A nanobody against a bacterial 2Fe-2S ferredoxin-type domain

The target is a bacterial protein containing a 2Fe-2S ferredoxin-type domain, and the binder is a 120-residue nanobody. Every structure and every outcome described here is computed, not measured.

Target sequence: MPSIEFEAVGLLSEKWAEVPEGGDLVDVCDQVLAAIPFSCRSASCGTCHIEILEGADLFEPPSEAEADLLDLLDGPPNSRLACQARVKAGPGFIRIRPVNAPLR

Starting design: QVQLQESGGGLVQPGGSLRLSCAASGSGIIIYLMGWYRQAPGKQREQVATIGRNGKTIYADSVKGRFTISRDNAKNTVYLQMNSLKPEDTAVYYCNAFGSYDDGYYFDSWGQGTQVTVSS

Predicted structure:
Amino acid sequence: MPSIEFEAVGLLSEKWAEVPEGGDLVDVCDQVLAAIPFSCRSASCGTCHIEILEGADLFEPPSEAEADLLDLLDGPPNSRLACQARVKAGPGFIRIRPVNAPLR
Amino acid sequence: QVQLQESGGGLVQPGGSLRLSCAASGSGIIIYLMGWYRQAPGKQREQVATIGRNGKTIYADSVKGRFTISRDNAKNTVYLQMNSLKPEDTAVYYCNAFGSYDDGYYFDSWGQGTQVTVSS
């Protein structure tokens, strides 16, 4: 089952999760209080933009709406919107870096 | 704080045109996305058009071919040219800007909205 590392951001420590049956990344982030900011949760803003440093193939592919917005954001390779990403069930390791600093 | 000022709304007949403008003001900002959203009474706010710094755009299917978004990065201003307007385009139109300050913190700012009414 994939394990996920959410990198530390500034003074916020890294977080870890196990996602044995896969699922929506946003739920995992809420459970472990990952340092990924969210606003719209509907693929209409760039707030939850993340870079998948390892394990990009362990995610279901983005929808057309997610892919279109990611194209406008012109971010690093293997970018996703955390509010839209789904993790596949199965073995593996995922490492995630937030693109944006958290809201103050 | 980033401030957004919309202009250009009003009352227009079906088939007419309007041009909306939205200027973002603030010190030390980079705006990644600018866009227009609209909300009719009793409905959820919906995306109309969004434009990135690289000039790429997204349009709602209901406005493709009729609306054109553009931006002037030097002025931090976005425009929405609305042609062939229909009564169903009637809504409050909100400008949105997403970006970052020079210290790394992000902003997701909204204008106050400008009314567009399409009625004979």

Residues are numbered sequentially along each chain, not by an antibody scheme.

The starting design sits across a helix and several loops of the target. On the helix, binder Leu33 in CDR1 lies against target Leu72 and Leu73, while Thr50, Asn54, Lys56 and Ile58 of CDR2 gather around target Asp68, Asp71 and Leu72. In CDR3, Phe98 spans target Gly46, Thr47 and Leu73, Tyr105 and Tyr106 reach the target's C-terminal tail, and Asp108 hydrogen-bonds to target Ser39. Framework Tyr37 hydrogen-bonds to the backbone of target Ser44.

1. Gly52Glu/Thr57Ile changes two CDR2 residues that only graze target Leu72. The pair is predicted to be neutral, and the starting design stays. The binder adopts a different pose, in which Glu52 rests on target Leu12, hydrogen-bonds to Ser13 and forms a salt bridge with Lys15, while Ile57 finds no lasting partner. New contacts need not mean a better design when they come with a different pose.

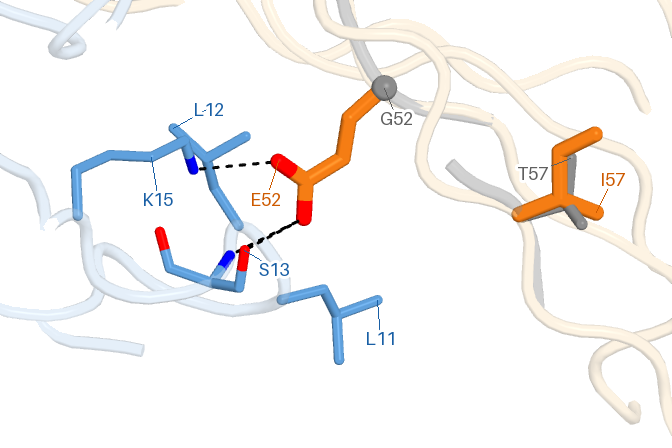
Gly52Glu/Thr57Ile near target Leu12, Ser13 and Lys15, with the old binder laid onto the new pose, old side chains in gray, new ones in orange and target residues in blue. Throughout, dashed lines are the polar contacts of just the one model drawn; the text goes by what most predictions agree on, which may be fewer bonds.

2. Leu33Ile alters the CDR1 residue lying against target Leu72 and Leu73. It is predicted to be deleterious, and no reliable pose emerges. The two side chains are equally large and similarly hydrophobic, so shape probably matters: isoleucine branches closer to the backbone and may fit the target's leucines less well.

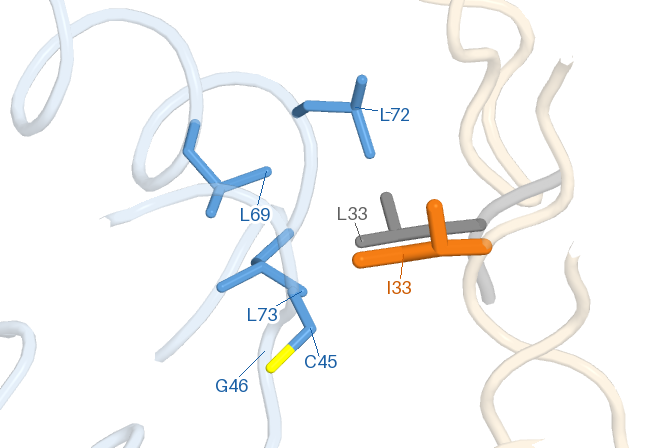
Leu33Ile beside target Leu69, Leu72 and Leu73.

3. Asn54Val replaces the CDR2 residue that hydrogen-bonds to the backbone of target Asp71. This design is inferior by the score and cannot be placed with confidence. A valine side chain donates no hydrogen bond, which plausibly costs the binder an anchor on the helix.

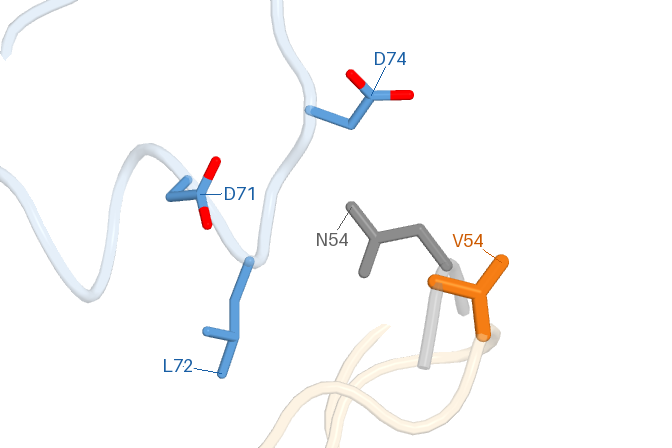
Asn54Val near target Asp71, Leu72 and Asp74.

4. Ile58Arg/Phe98Ser changes a CDR2 contact with target Asp68 and Leu72 and a CDR3 contact with target Gly46, Thr47 and Leu73. The combination is predicted to be deleterious, leaving the pose uncertain. Two hydrophobic contacts become polar at once, and either change could be responsible.

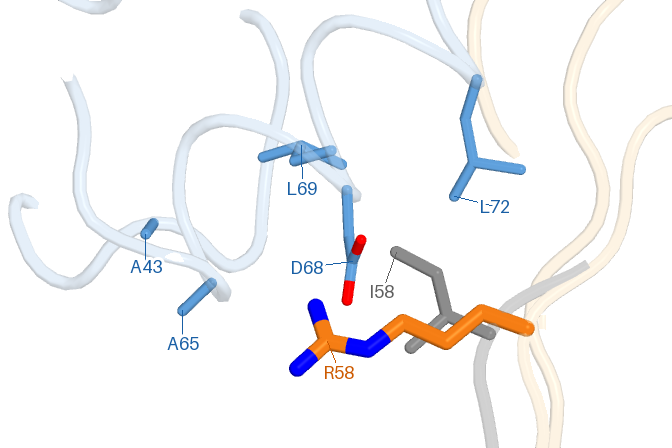
Ile58Arg near target Asp68, Leu69 and Leu72.

5. Tyr105Asp replaces a CDR3 ring that leans on target Arg104. The substitution is predicted to be neutral and is not kept. Asp105 merely brushes target Leu103, with no salt bridge to the arginine, so the original contact seems to contribute little.

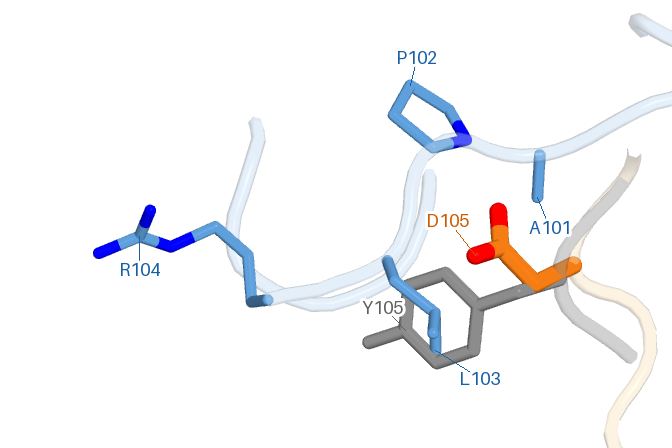
Tyr105Asp beside target Leu103 and Arg104.

6. Phe98Ile/Tyr105Arg exchanges the ring over target Gly46, Thr47 and Leu73 and the ring against target Arg104. The result is inferior by the score, with no dependable pose. Since position 105 tolerates aspartate, suspicion falls on Phe98Ile, although an arginine near target Arg104 could also be repelled.

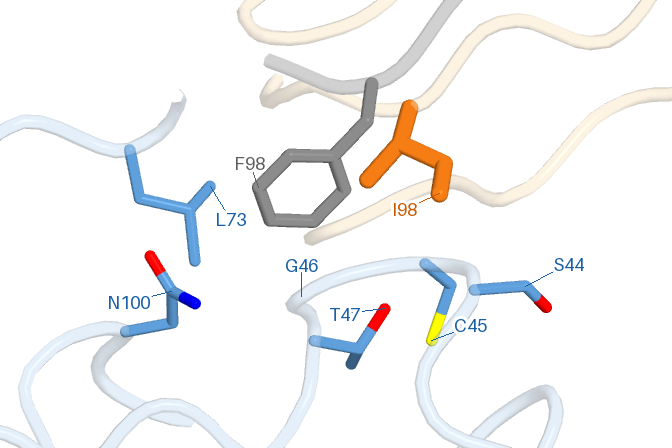
Phe98Ile near target Gly46, Thr47 and Leu73.

7. Gly52Tyr/Tyr106Asp alters the glycine grazing target Leu72 and the CDR3 tyrosine touching target Pro37, Thr47, Pro102 and Leu103. The pair is predicted to be deleterious, and the binder's placement becomes unclear. Added bulk at 52 or the loss of a broad aromatic contact at 106 could each explain this.

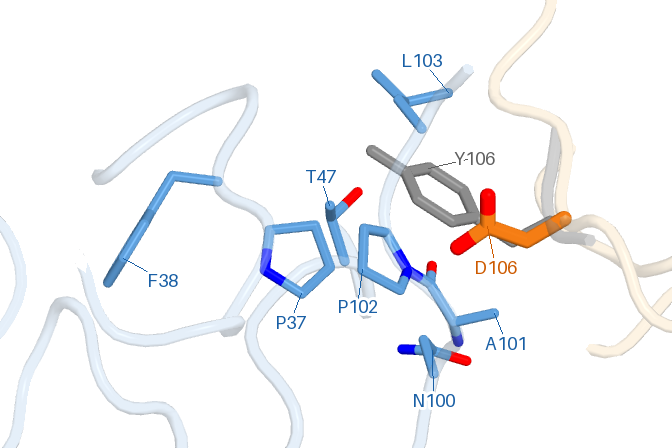
Tyr106Asp among target Pro37, Thr47, Pro102 and Leu103, with the variant laid onto the earlier design's pose.

8. Leu33Val/Asn54Asp changes the contact with target Leu72 and Leu73 together with the hydrogen bond to target Asp71. This design is inferior by the score and yields no trustworthy pose. Valine has less reach than leucine, and aspartate puts a negative charge near an acidic helix, so both may contribute.

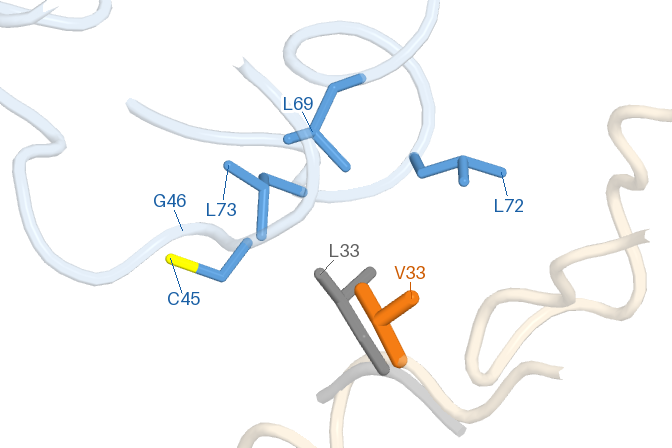
Leu33Val beside target Leu69, Leu72 and Leu73.

9. Leu33Ala/Lys56Met replaces the same leucine and the CDR2 lysine that lies along target Leu72 and forms a salt bridge with Asp71. The combination is predicted to be deleterious, and the model settles on no clear pose. Alanine gives up hydrophobic surface and methionine cannot form the salt bridge, but the two effects cannot be separated.

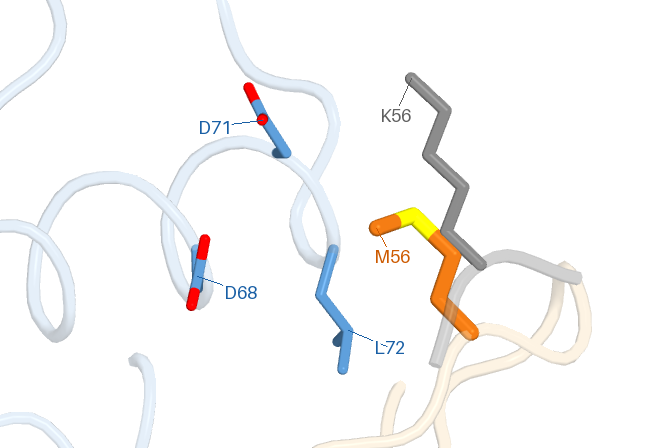
Lys56Met near target Asp68, Asp71 and Leu72.

10. Asn54Gln/Phe98Leu lengthens the amide bonded to target Asp71 and exchanges the ring over target Gly46, Thr47 and Leu73. Compared with the start, it is inferior by the score and lacks a reliable pose. Both substitutions are conservative, which suggests that at least one of these sites needs a precise length or shape.

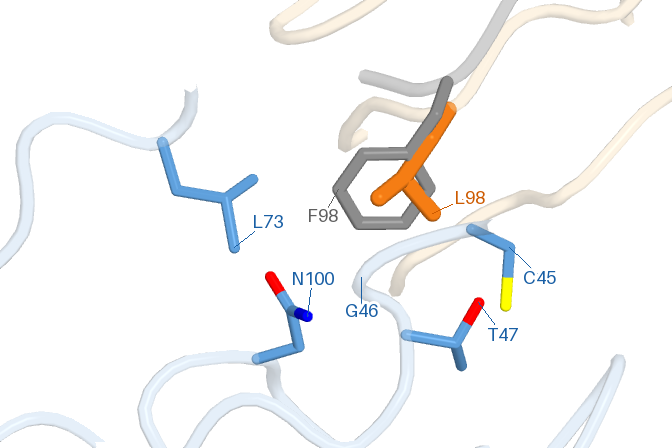
Phe98Leu near target Gly46, Thr47 and Leu73.

11. Asp108Tyr replaces the CDR3 residue that hydrogen-bonds to target Ser39. It is predicted to be beneficial, and this becomes the best design so far. Tyr108 lies against target Ser39, Cys40 and Cys45 and hydrogen-bonds to Ser44. Binder Phe98 also reaches target Cys45, while binder Tyr37 loses its backbone hydrogen bond. The large ring probably covers this cysteine-rich loop better than a short carboxylate can.

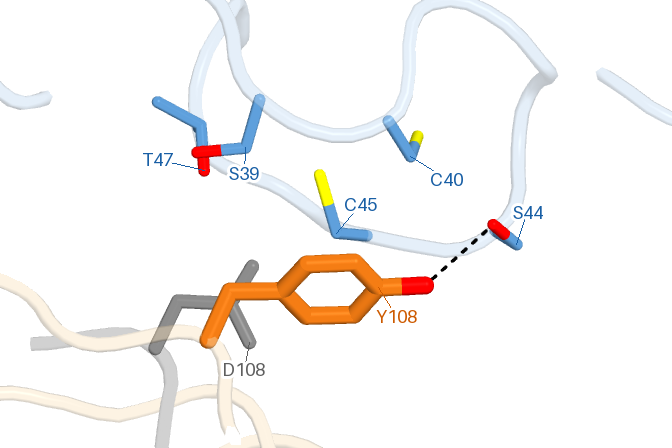
Asp108Tyr against target Ser39, Cys40, Ser44 and Cys45.

12. Gly52Phe, made on the Tyr108 design, changes the glycine that grazes target Leu72. It is predicted to be strongly deleterious, and no convincing pose remains. There is probably little room between CDR2 and the helix here, which would also fit the change of pose seen with glutamate in design 1.

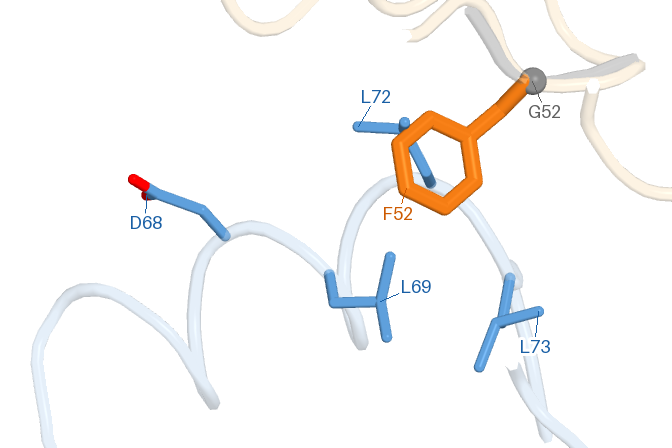
Gly52Phe near target Leu69, Leu72 and Leu73, with the variant laid onto the earlier design's pose.

13. Ile58Asp replaces a side chain that now touches target Asp68, Leu69 and Leu72. The design is far inferior by the score, and its pose is unresolved. Aspartate likely does double harm, removing hydrophobic cover from the leucines and bringing a like charge toward target Asp68.

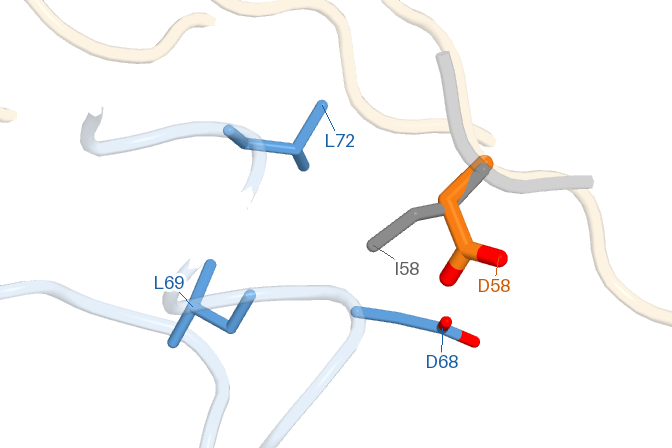
Ile58Asp beside target Asp68, Leu69 and Leu72.

14. Tyr108His changes the ring that contacts target Ser39, Cys40, Ser44 and Cys45. The substitution is predicted to be deleterious. His108 hydrogen-bonds to target Ser39 and still touches Cys45, and binder Tyr37 regains its backbone bond, but position 108 no longer reaches target Cys40 or Ser44. The smaller ring apparently covers too little of the loop.

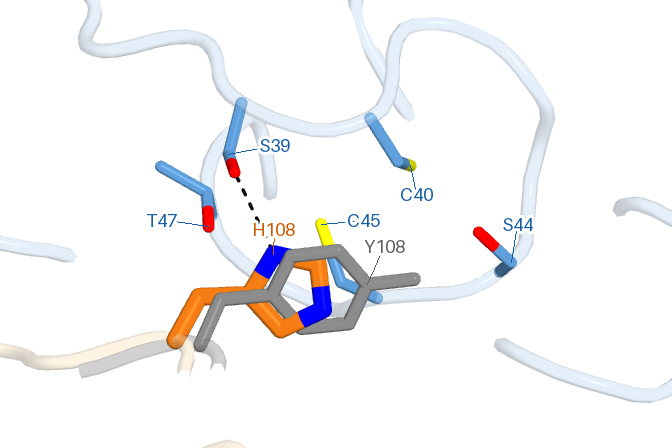
Tyr108His against target Ser39, Cys40, Ser44 and Cys45.

15. Leu33Val is now made alone, where the leucine contacts target Cys45, Leu69, Leu72 and Leu73. It is inferior by the score to the best design so far. Val33 only skims the three leucines, and binder Ile58 loses target Leu69. Together with design 2, this suggests that the patch needs the reach and shape of leucine.

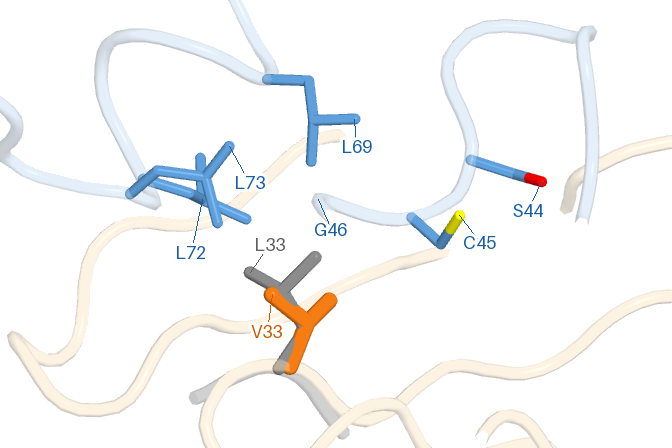
Leu33Val near target Cys45, Leu69, Leu72 and Leu73.

16. Asn54His/Tyr108Glu replaces the hydrogen-bond partner of target Asp71 and the ring on the target's cysteine-rich loop. The pair is predicted to be strongly deleterious. His54 loses the backbone bond and just grazes target Asp74, while Glu108 hydrogen-bonds to target Ser39 and touches Cys45. Binder Lys56 leaves target Leu72, and binder Phe98 leaves Cys45. Binder Tyr37 recovers its bond and Tyr105 and Tyr106 gain target Ala101, but this apparently cannot offset weakening two sites together.

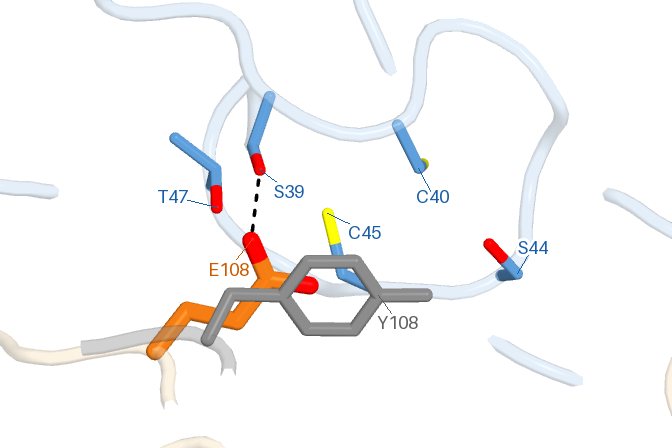
Tyr108Glu against target Ser39, Cys40, Ser44 and Cys45.

17. Tyr32Lys/Gly104Ile changes a CDR1 and a CDR3 residue, neither in steady contact with the target. This design is superior by the score, so both substitutions are carried forward alongside Tyr108. Ile104 rests on target Ala101 and forms a backbone-to-backbone hydrogen bond with it, whereas Lys32 only brushes target Asn100. Binder Tyr101 gains target Leu103, Tyr106 gains Pro102, and Tyr37 bonds to Ser44 again. Binder Phe98, Tyr105 and Tyr108 lose target Cys45, Arg104 and Cys40, respectively. Closer pairing of CDR3 with the target's tail is a plausible cause, though neither substitution is tested alone.

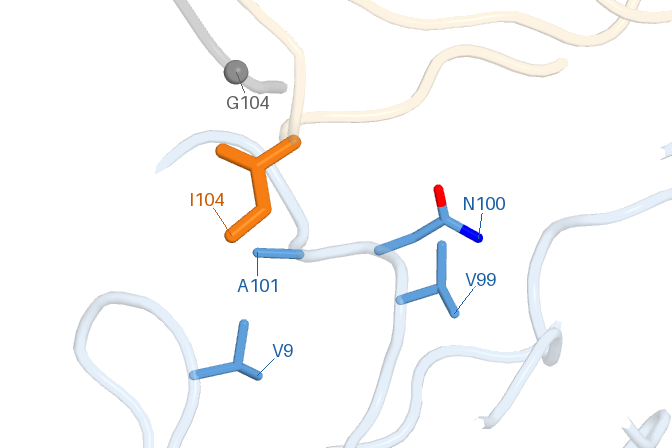
Gly104Ile near target Val99, Asn100 and Ala101, with the old binder laid onto the new pose.

18. Leu33Arg/Gly52Ala alters the leucine among target Cys45, Leu69, Leu72 and Leu73 and the glycine next to target Leu72. The result is far inferior by the score, with no reliable placement. Putting a charge into the hydrophobic patch is a likely cause, and even a methyl group at 52 may add crowding.

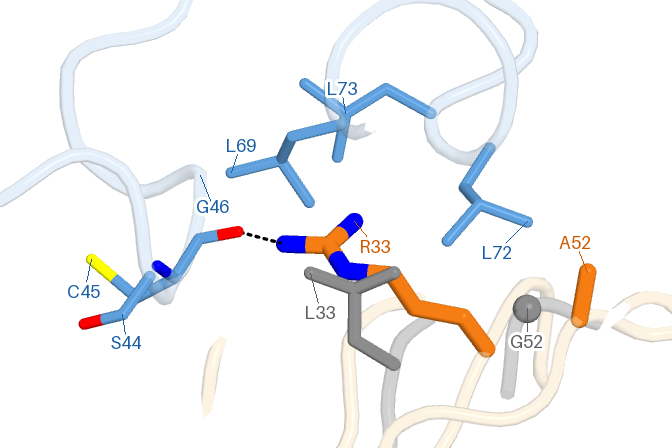
Leu33Arg/Gly52Ala near target Cys45, Leu69, Leu72 and Leu73.

19. Ser100Asn changes a CDR3 serine with no lasting target contact. It is predicted to be beneficial and is kept. Binder Asn100 hydrogen-bonds to the target's Asn100, which happens to share its number. The longer amide probably spans a gap that serine cannot.

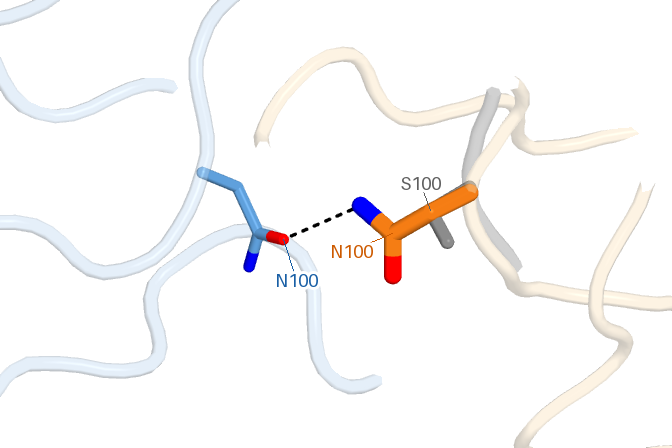
Ser100Asn beside target Asn100.

Design 19 is the best overall, carrying Tyr32Lys/Ser100Asn/Gly104Ile/Asp108Tyr. It is far superior to the start by the score, and its interface is predicted with confidence.

Final design: QVQLQESGGGLVQPGGSLRLSCAASGSGIIIKLMGWYRQAPGKQREQVATIGRNGKTIYADSVKGRFTISRDNAKNTVYLQMNSLKPEDTAVYYCNAFGNYDDIYYFYSWGQGTQVTVSS

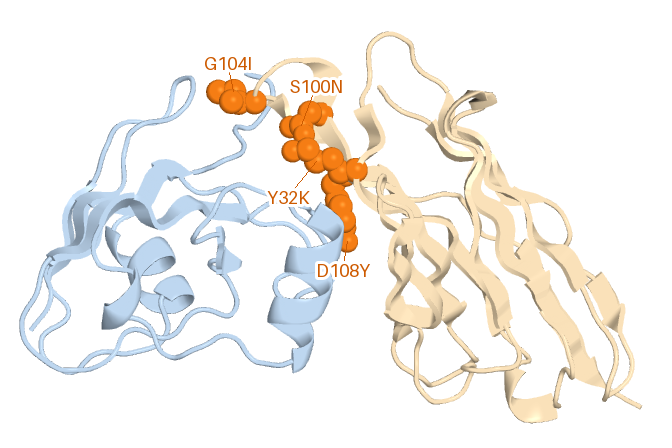
The whole final complex, with the target in pale blue, the binder in pale orange and side chains that differ from the start as orange spheres.

What does this target want from a binder? On its helix, the predictions favor closely fitted hydrophobic side chains, Leu33 and Ile58, over target Leu69, Leu72 and Leu73. They favor leaving Gly52 small and keeping Asn54 to hydrogen-bond to the backbone of target Asp71. Binder Lys56, Phe98 and Tyr106 also appear worth keeping, although each is changed only alongside another residue.

The predicted gains center on CDR3. They favor a large aromatic residue, Tyr108, on the target's cysteine-rich loop, an amide at 100 facing target Asn100, and Ile104 pairing with target Ala101, this last tested only together with Lys32. The predictions argue against beta-branched or charged residues at 33, bulk at 52, losing the hydrogen bond at 54, an acid at 58, and smaller polar residues at 108.